# Substitutions in a nanobody designed against a BrnT family toxin

The target was a BrnT family toxin from Alphaproteobacteria.

Target sequence: MKIEYDPAKRQTNLETRGLDMAQAGEVFEDAHITVEDDRRDYGETRNITIGFLGGRMVVVAWTPRGTSHRIISMRKANEREQKAYGPVLGR

Starting nanobody sequence: EVQLVESGGGLVQPGRSLTLSCAASGSISWNPAMGWYRQAPGKQRELVAAIAGGRTFYADSVKGRFTISRDNAKNSIYLQMNSLRPEDTALYYCARHLPLDSGKAYWGQGTQVTVSS

The two are predicted to dock like this:
């Protein structure tokens, strides 16, 4: 799977959240759930994927670009999200 | 605000079947995590079955007997309950978990299922 990202956003995400968006391919190679985010008109399709990076549940915002996934942001799942999604993700 | 309305509960004999329905106001084509929980008198609410994306989960106590399903055109999820036992007696709740709202859950008012001779 091809991953794209803004290098400046990757650096900010890594510095402020300790998560490297360049490694997002791991999230899509393991158990995950994807839903479309239609809360706003972003001018493009926005997706939210819940899965695992380094064994930690993460929430990834991304948009399709051809055959690539362009990663917008990545954060750790909070305790409520872990309880809600853990069972369906096998954890 | 999403509203959830459960229906299909009732009094049935052991070994019989029931189908619970949960209708959501507004579209569920967004396809968030939804599930069925139950609470028996004097017990904590427990997760029975859940559906999110193409994935399902079942509590060990209901595996092989209960099936969760989703109909996006009707904005509904269902719980098919077969081979019902007295220990399945509970108030059954539908819940919807929104990942974009920090996992906030929306609950229905519940529908009573009673399994008794």
């Amino acid at each position: 799977m091809k991953i794209e990202y803004d290098p400046a956003k990757r650096q900010t995400n890594l510095e402020t959240r300790g998560l490297d968006m360049a490694q997002a391919g791991e999230v899509f190679e393991d158990a995950h759930i994807t839903v479309e985010d239609d809360r706003r008109d972003y001018g493009e399709t926005r997706n939210i994927t819940i899965g695992f990076l380094g064994g930690r549940m993460v929430v990834v915002a991304w948009t399709p670009r051809g055959t690539s996934h362009r990663i917008i942001s990545m954060r750790k799942a909070n305790e409520r999200e872990q309880k809600a999604y853990g069972p369906v993700l096998g954890r | 605000e999403v509203q959830l309305v459960e229906s299909g509960g009732g009094l049935v004999q052991p070994g019989r079947s029931l189908t619970l329905s949960c209708a959501a106001s507004g579209s569920i084509s967004w396809n968030p995590a939804m599930g069925w929980y139950r609470q028996a008198p004097g017990k904590q609410r427990e997760l029975v079955a859940a559906i999110a994306g193409g994935r399902t989960f079942y509590a060990d106590s209901v595996k092989g007997r209960f099936t969760i399903s989703r109909d996006n055109a009707k904005n509904s999820i269902y719980l098919q309950m077969n081979s019902l036992r007295p220990e399945d007696t509970a108030l059954y709740y539908c819940a919807r978990h929104l990942p974009l709202d920090s996992g906030k859950a929306y609950w229905g008012q519940g529908t009573q299922v009673t399994v008794s001779s």

Every structure and every effect on binding described here was predicted by computation, and none was measured.

Trial 1. Leu98Ile changed a residue in the nanobody's CDR3 loop that only grazed the target's Tyr85 (numbering is sequential along each chain). The predicted effect was neutral, so the starting design remained the template, the best design so far. Ile98 had no lasting contact with the target, and reshaping a side chain so little involved probably left the interface much as it was.

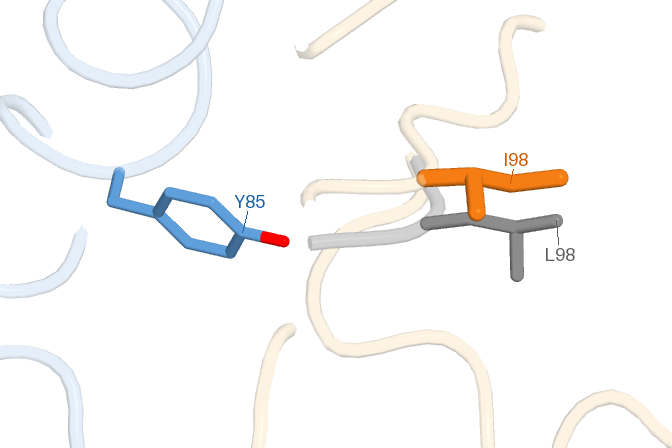
Leu98Ile and the target's Tyr85, with the old side chain in gray, the new one in orange and the target residue in blue. Each close-up shows one of several predicted models, with close polar atoms joined by dashes; some don't hold up in repeat predictions, and the text doesn't count them.

Trial 2. Arg55Tyr replaced a CDR2 arginine that lay against the target's Ala31, in a loop, and Val88, in a helix. The predicted effect was negative, and the template stayed. The variant could not be placed reliably on the target, so its contacts were unknown. A rigid ring may have fitted this spot less easily than arginine's flexible chain.

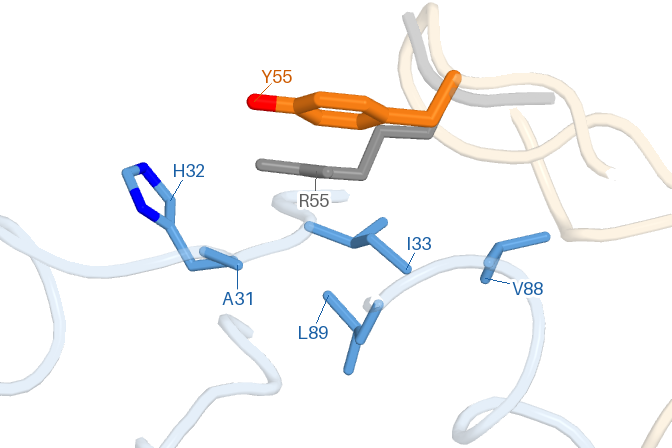
Arg55Tyr, with the variant laid onto the template's pose, beside the target's Ala31, His32, Ile33, Val88 and Leu89.

Trial 3. Ala33Val enlarged a CDR1 residue that rested on the target's Tyr85. Its predicted effect was positive, and the variant became the template. Val33 kept that contact and also reached the target's Val88, although the nanobody's Trp30 left target Glu36 and its His97 lost a backbone hydrogen bond to Tyr85. The extra methyl groups likely filled space along the nonpolar face of the helix well enough to outweigh those losses.

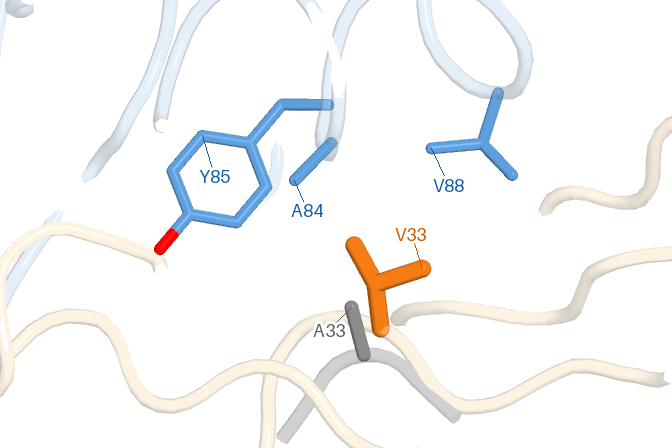
Ala33Val with the target's Ala84, Tyr85 and Val88.

Trial 4. Phe57Asn put a small amide in place of a CDR2 ring that packed against the target's Pro87 and Val88. The predicted effect was strongly negative, and the substitution was dropped. No dependable pose emerged. Proline and valine offer mostly hydrocarbon surface, which a short polar side chain would probably cover far less well than phenylalanine.

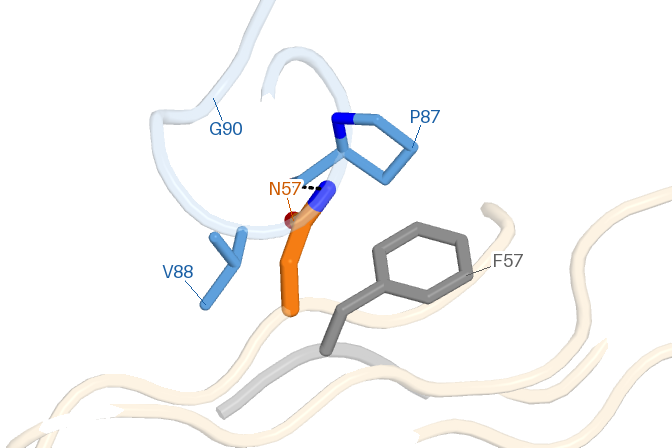
Phe57Asn with the target's Pro87, Val88 and Gly90.

Trial 5. Arg55Pro + Leu100Gln altered two loops. Arg55 had touched the target's Ala31 and Val88 and hydrogen-bonded to the Val88 backbone, while Leu100 in CDR3 had touched the target's Arg39 and Ile48. Together they had a neutral predicted effect, leaving the template unchanged. Pro55 touched only Val88, and Gln100 lay against the target's Asp37 and Arg39, bonding to the latter through its own backbone. The nanobody's Trp30 gained contact with target Asp38, and its Ser102 and Gly103 made backbone hydrogen bonds to target Asn78 and Arg80, respectively. Gains around CDR3 may have offset a loss in CDR2.

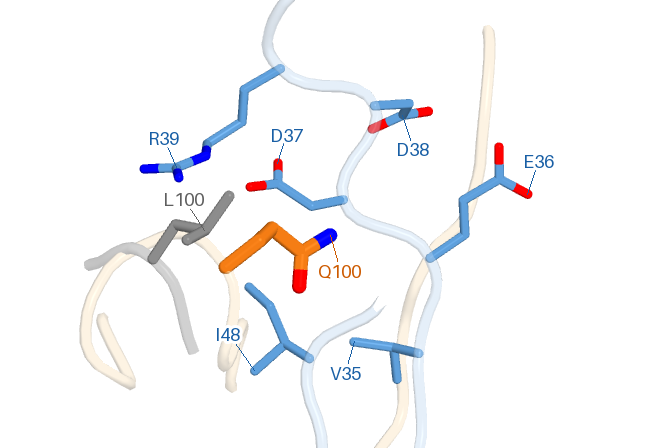
Leu100Gln with the target's Val35, Glu36, Asp37, Asp38, Arg39 and Ile48.

Trial 6. Gly103Lys added a long, positively charged side chain where CDR3 brushed the target's Arg80, Glu81, Ala84 and Tyr85. This had a negative predicted effect and was not kept. Lys103 only grazed Arg80, though the neighboring Ser102 gained a hydrogen bond to the target's Asn78. Lysine may have been too bulky to let the loop sit close to the helix, and its charge would not have suited Arg80.

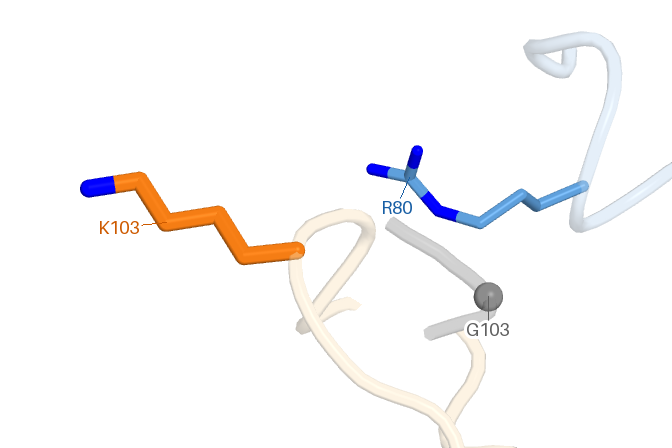
Gly103Lys, with the old binder laid onto the new pose, beside the target's Arg80.

Trial 7. Gly103Phe placed an uncharged ring at the same glycine, with its light contacts to the target's Arg80, Glu81, Ala84 and Tyr85. The predicted effect was again negative, and the template held. Phe103 packed against Arg80 alone. Since both a charged and an uncharged side chain fared worse, the likelier problem was added bulk or the loss of glycine's backbone freedom.

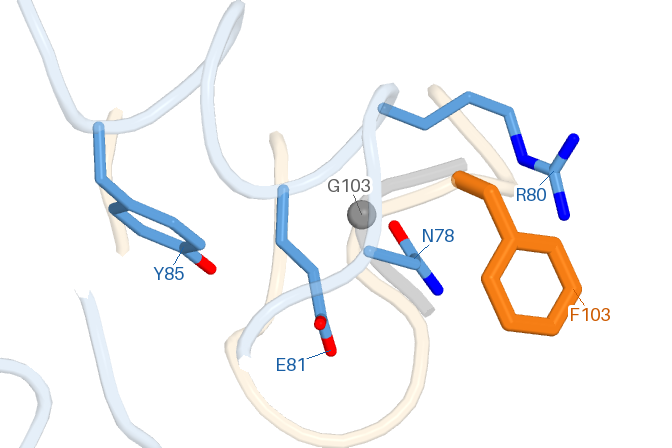
Gly103Phe with the target's Asn78, Arg80, Glu81 and Tyr85.

Trial 8. Pro32Tyr exchanged a CDR1 proline that had no consistent contact with the target. The predicted effect was positive, and Tyr32 joined Val33 in the template. The tyrosine settled against Val35 on a target strand, and the nanobody's Asn31 gained a hydrogen bond to the backbone of target Thr34. The ring probably supplied useful nonpolar packing, and removing proline may also have freed the loop to approach the strand.

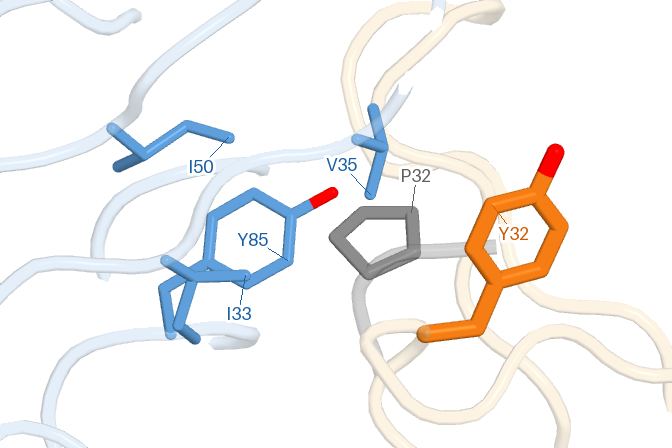
Pro32Tyr with the target's Ile33, Val35, Ile50 and Tyr85.

Trial 9. Ala52Ser + Arg55Ser introduced two serines into CDR2, where Ala52 had touched the target's Val88 and Arg55 had touched both Ala31 and Val88. The pair had a strongly negative predicted effect and was discarded. Its placement on the target was too uncertain to assign contacts. Small polar side chains plausibly made poor partners for this nonpolar patch, but the cost could not be divided between them.

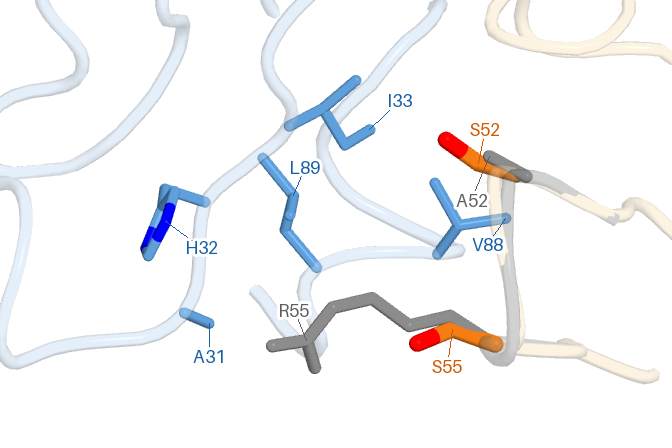
Ala52Ser + Arg55Ser, with the variant laid onto the template's pose, beside the target's Ala31, His32, Ile33, Val88 and Leu89.

Trial 10. Leu98Asn put a polar residue at the CDR3 position that skimmed the target's Tyr85. The predicted effect came out positive, and Asn98 was carried forward. It too only skimmed Tyr85, so the contacts did not explain the gain. Asparagine may have suited the loop's shape or its exposure to water better than either leucine or isoleucine.

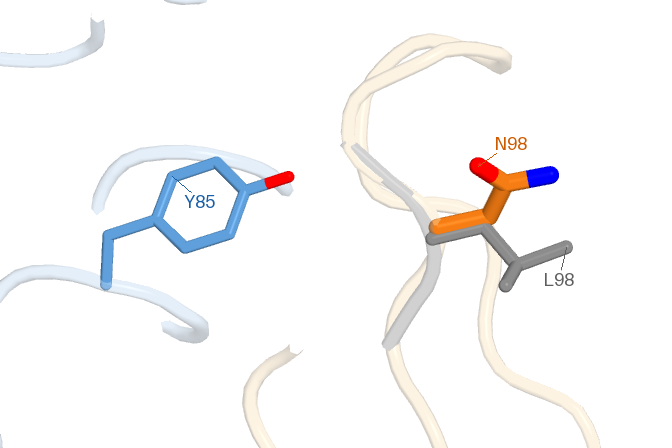
Leu98Asn with the target's Tyr85.

Trial 11. Ala50Thr + Arg55Lys changed a CDR2 alanine that scarcely reached the target's Val88, along with the arginine lying on Ala31 and Val88. The predicted effect was negative, and neither was kept. Thr50 made only faint contact with the target's Pro87 and Val88, Lys55 shifted to target Leu89, and the nanobody's Phe57 lost its packing against Val88. Either substitution could have disturbed the fit around that valine, even though the positive charge was preserved.

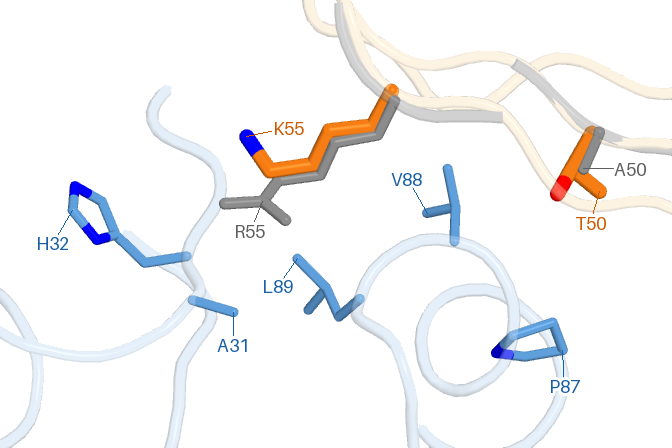
Ala50Thr + Arg55Lys with the target's Ala31, His32, Pro87, Val88 and Leu89.

Trial 12. Arg55Gly removed the side chain that spanned the target's Ala31 and Val88. A large negative predicted effect followed, and the template kept its arginine. Gly55 hardly reached Val88, although the nanobody's Val33 regained contact with it. This single substitution suggested that arginine's packing mattered, though glycine may also have made CDR2 too flexible.

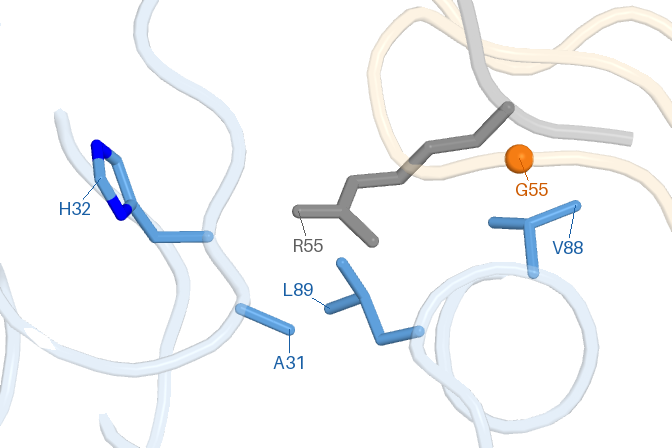
Arg55Gly with the target's Ala31, His32, Val88 and Leu89.

Trial 13. Arg55Leu + Gly103Tyr replaced the arginine on the target's Ala31 and Val88 and the glycine that lightly touched its Arg80, Glu81 and Tyr85. The predicted effect was strongly negative, so the template stood. Leu55 retained only Val88, and Tyr103 leaned on Arg80, to which the nanobody's Ser102 lost its backbone hydrogen bond. Target Tyr85 gained packing from the nanobody's His97 and Pro99 and a hydrogen bond from the Asn98 backbone. Shorter reach at position 55 and crowding at 103 may both have contributed.

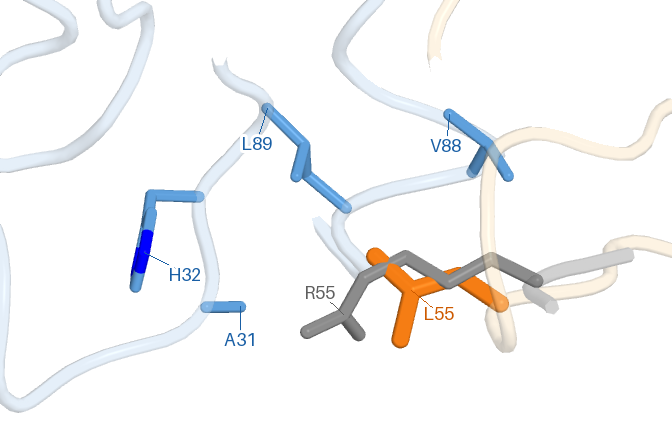
Arg55Leu with the target's Ala31, His32, Val88 and Leu89.

Trial 14. His97Phe + Leu100Gln changed two CDR3 residues. His97 had rested on the target's Ala84, while Leu100 had touched its Val35, Asp37, Arg39 and Ile48 and made a backbone hydrogen bond to Arg39. The predicted effect was positive, and both entered the template. Phe97 stayed on Ala84, and Gln100 kept all of leucine's contacts except Val35 while adding a hydrogen bond to the backbone of target Glu36. The nanobody's Val33 and Pro99 picked up target Val88 and Ile50, respectively, and its Ser102 backbone bonded to target Asn78. Glutamine likely suited this partly polar site because it can both pack and hydrogen-bond, but neither substitution was tested alone, so the credit belonged to the pair.

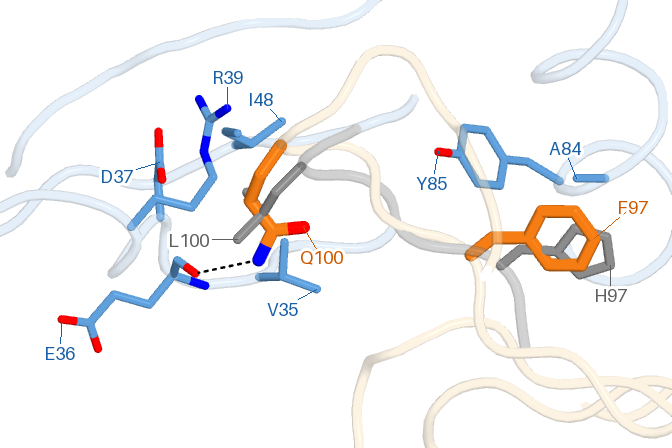
His97Phe + Leu100Gln with the target's Val35, Glu36, Asp37, Arg39, Ile48, Ala84 and Tyr85.

Trial 15. Gly103Asp introduced a negative charge at a glycine whose backbone now hydrogen-bonded to the target's Arg80 and Glu81. The predicted effect was negative, and glycine was retained. Asp103 lost those bonds and merely brushed Arg80, while the nanobody's Gln100 left target Ile48. Its Ser102 gained contact with Glu81 and traded its backbone bond to target Asn78 for a side-chain one. Even a charge complementary to Arg80 did not help, which suggested that this position worked through a close approach of the backbone.

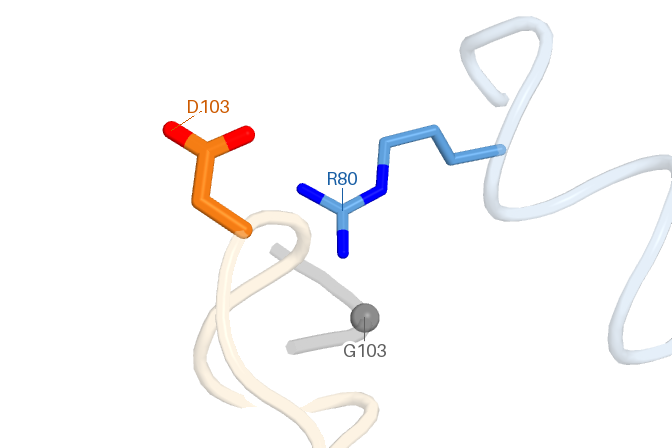
Gly103Asp, with the old binder laid onto the new pose, beside the target's Arg80.

Trial 16. Gln100Trp put a large ring system where glutamine had touched the target's Asp37, Arg39 and Ile48 and hydrogen-bonded with Glu36 and Arg39. With a negative predicted effect, it was set aside. Trp100 still touched Asp37 and Arg39 but lost Ile48 and the hydrogen bonds. The nanobody's Pro99 left target Ile50 and its Gly103 lost the bonds to target Arg80 and Glu81, while its Phe97 and Asn98 gained contacts with target Tyr85. Tryptophan's bulk probably pushed CDR3 into a less favorable position.

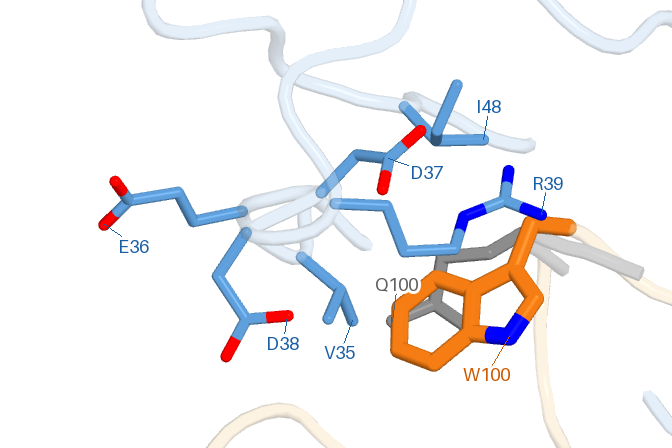
Gln100Trp with the target's Val35, Glu36, Asp37, Asp38, Arg39 and Ile48.

Trial 17. Val33Ile + Arg55Tyr changed the CDR1 valine on the target's Tyr85 and Val88 and the CDR2 arginine on its Ala31 and Val88. The predicted effect was negative, and the template was unchanged. The new isoleucine kept Tyr85 but exchanged Val88 for the target's own Ile33. Tyr55 touched the target's Ala31, Ile33, Val88 and Leu89 and bonded to its His32 backbone, and the nanobody's Ala50 reached Val88. In CDR3, however, Gln100 lost target Ile48 and its bond to target Glu36. The richer contacts on one side may have come at the expense of the fit on the other.

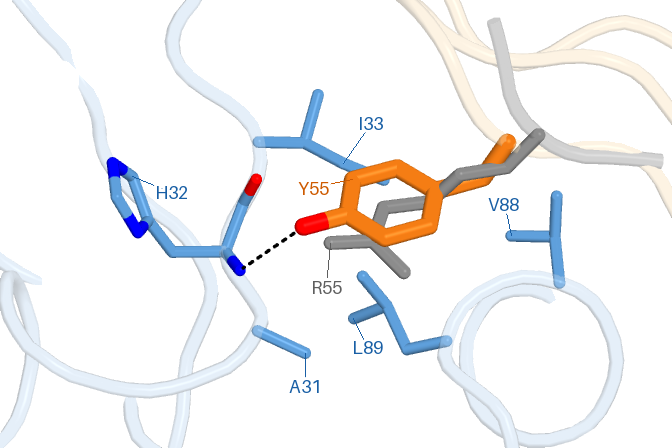
Arg55Tyr with the target's Ala31, His32, Ile33, Val88 and Leu89.

The best design overall was the template from trial 14, carrying Pro32Tyr + Ala33Val + His97Phe + Leu98Asn + Leu100Gln. Relative to the start, their combined predicted effect was strongly positive, and the interface was modelled with confidence.

Final nanobody sequence: EVQLVESGGGLVQPGRSLTLSCAASGSISWNYVMGWYRQAPGKQRELVAAIAGGRTFYADSVKGRFTISRDNAKNSIYLQMNSLRPEDTALYYCARFNPQDSGKAYWGQGTQVTVSS

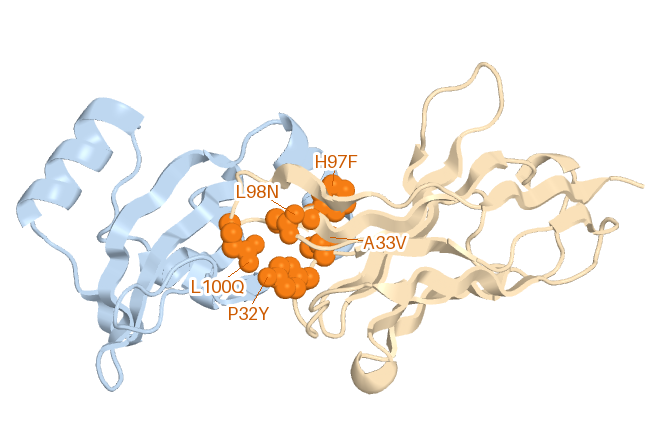
The whole final complex, with the target in pale blue, the nanobody in pale orange and the side chains that differ from the start as orange spheres.

Against this target, the predictions favored nonpolar packing along the helix that carries Ala84, Tyr85, Pro87 and Val88. The nanobody supplied it through Val33, Ala52, Phe57, Phe97 and the framework residue Leu47, while its long Arg55 side chain bridged the target's Val88 and Ala31. Valine did better than alanine at position 33, and an aromatic ring far better than a small amide at 57.

Along the target's strands and the adjoining loop, the predictions favored a mix of packing and hydrogen bonds to the backbone. The nanobody's aromatic Tyr32 and compact Pro99 covered target Val35, with Pro99 also reaching Ile50, and the amides of its Asn31 and Gln100 bonded to target Thr34 and Glu36. Gln100 was favored in combination with Phe97, and Asn98 was favored despite little contact. The backbone of the nanobody's Ser102 and Gly103 met the target's Asn78, Arg80 and Glu81, and glycine was preferred to everything tried at 103.

The changes to avoid, by these predictions, were a side chain at nanobody position 103, tryptophan at 100, and small or small polar residues in place of the CDR2 side chains around target Val88. No variant that replaced Arg55 improved on its template, and only the one pairing Pro55 with Gln100 drew level. Extra contacts in one loop were best judged by what happened across the whole interface, especially to the hydrogen bonds of CDR3.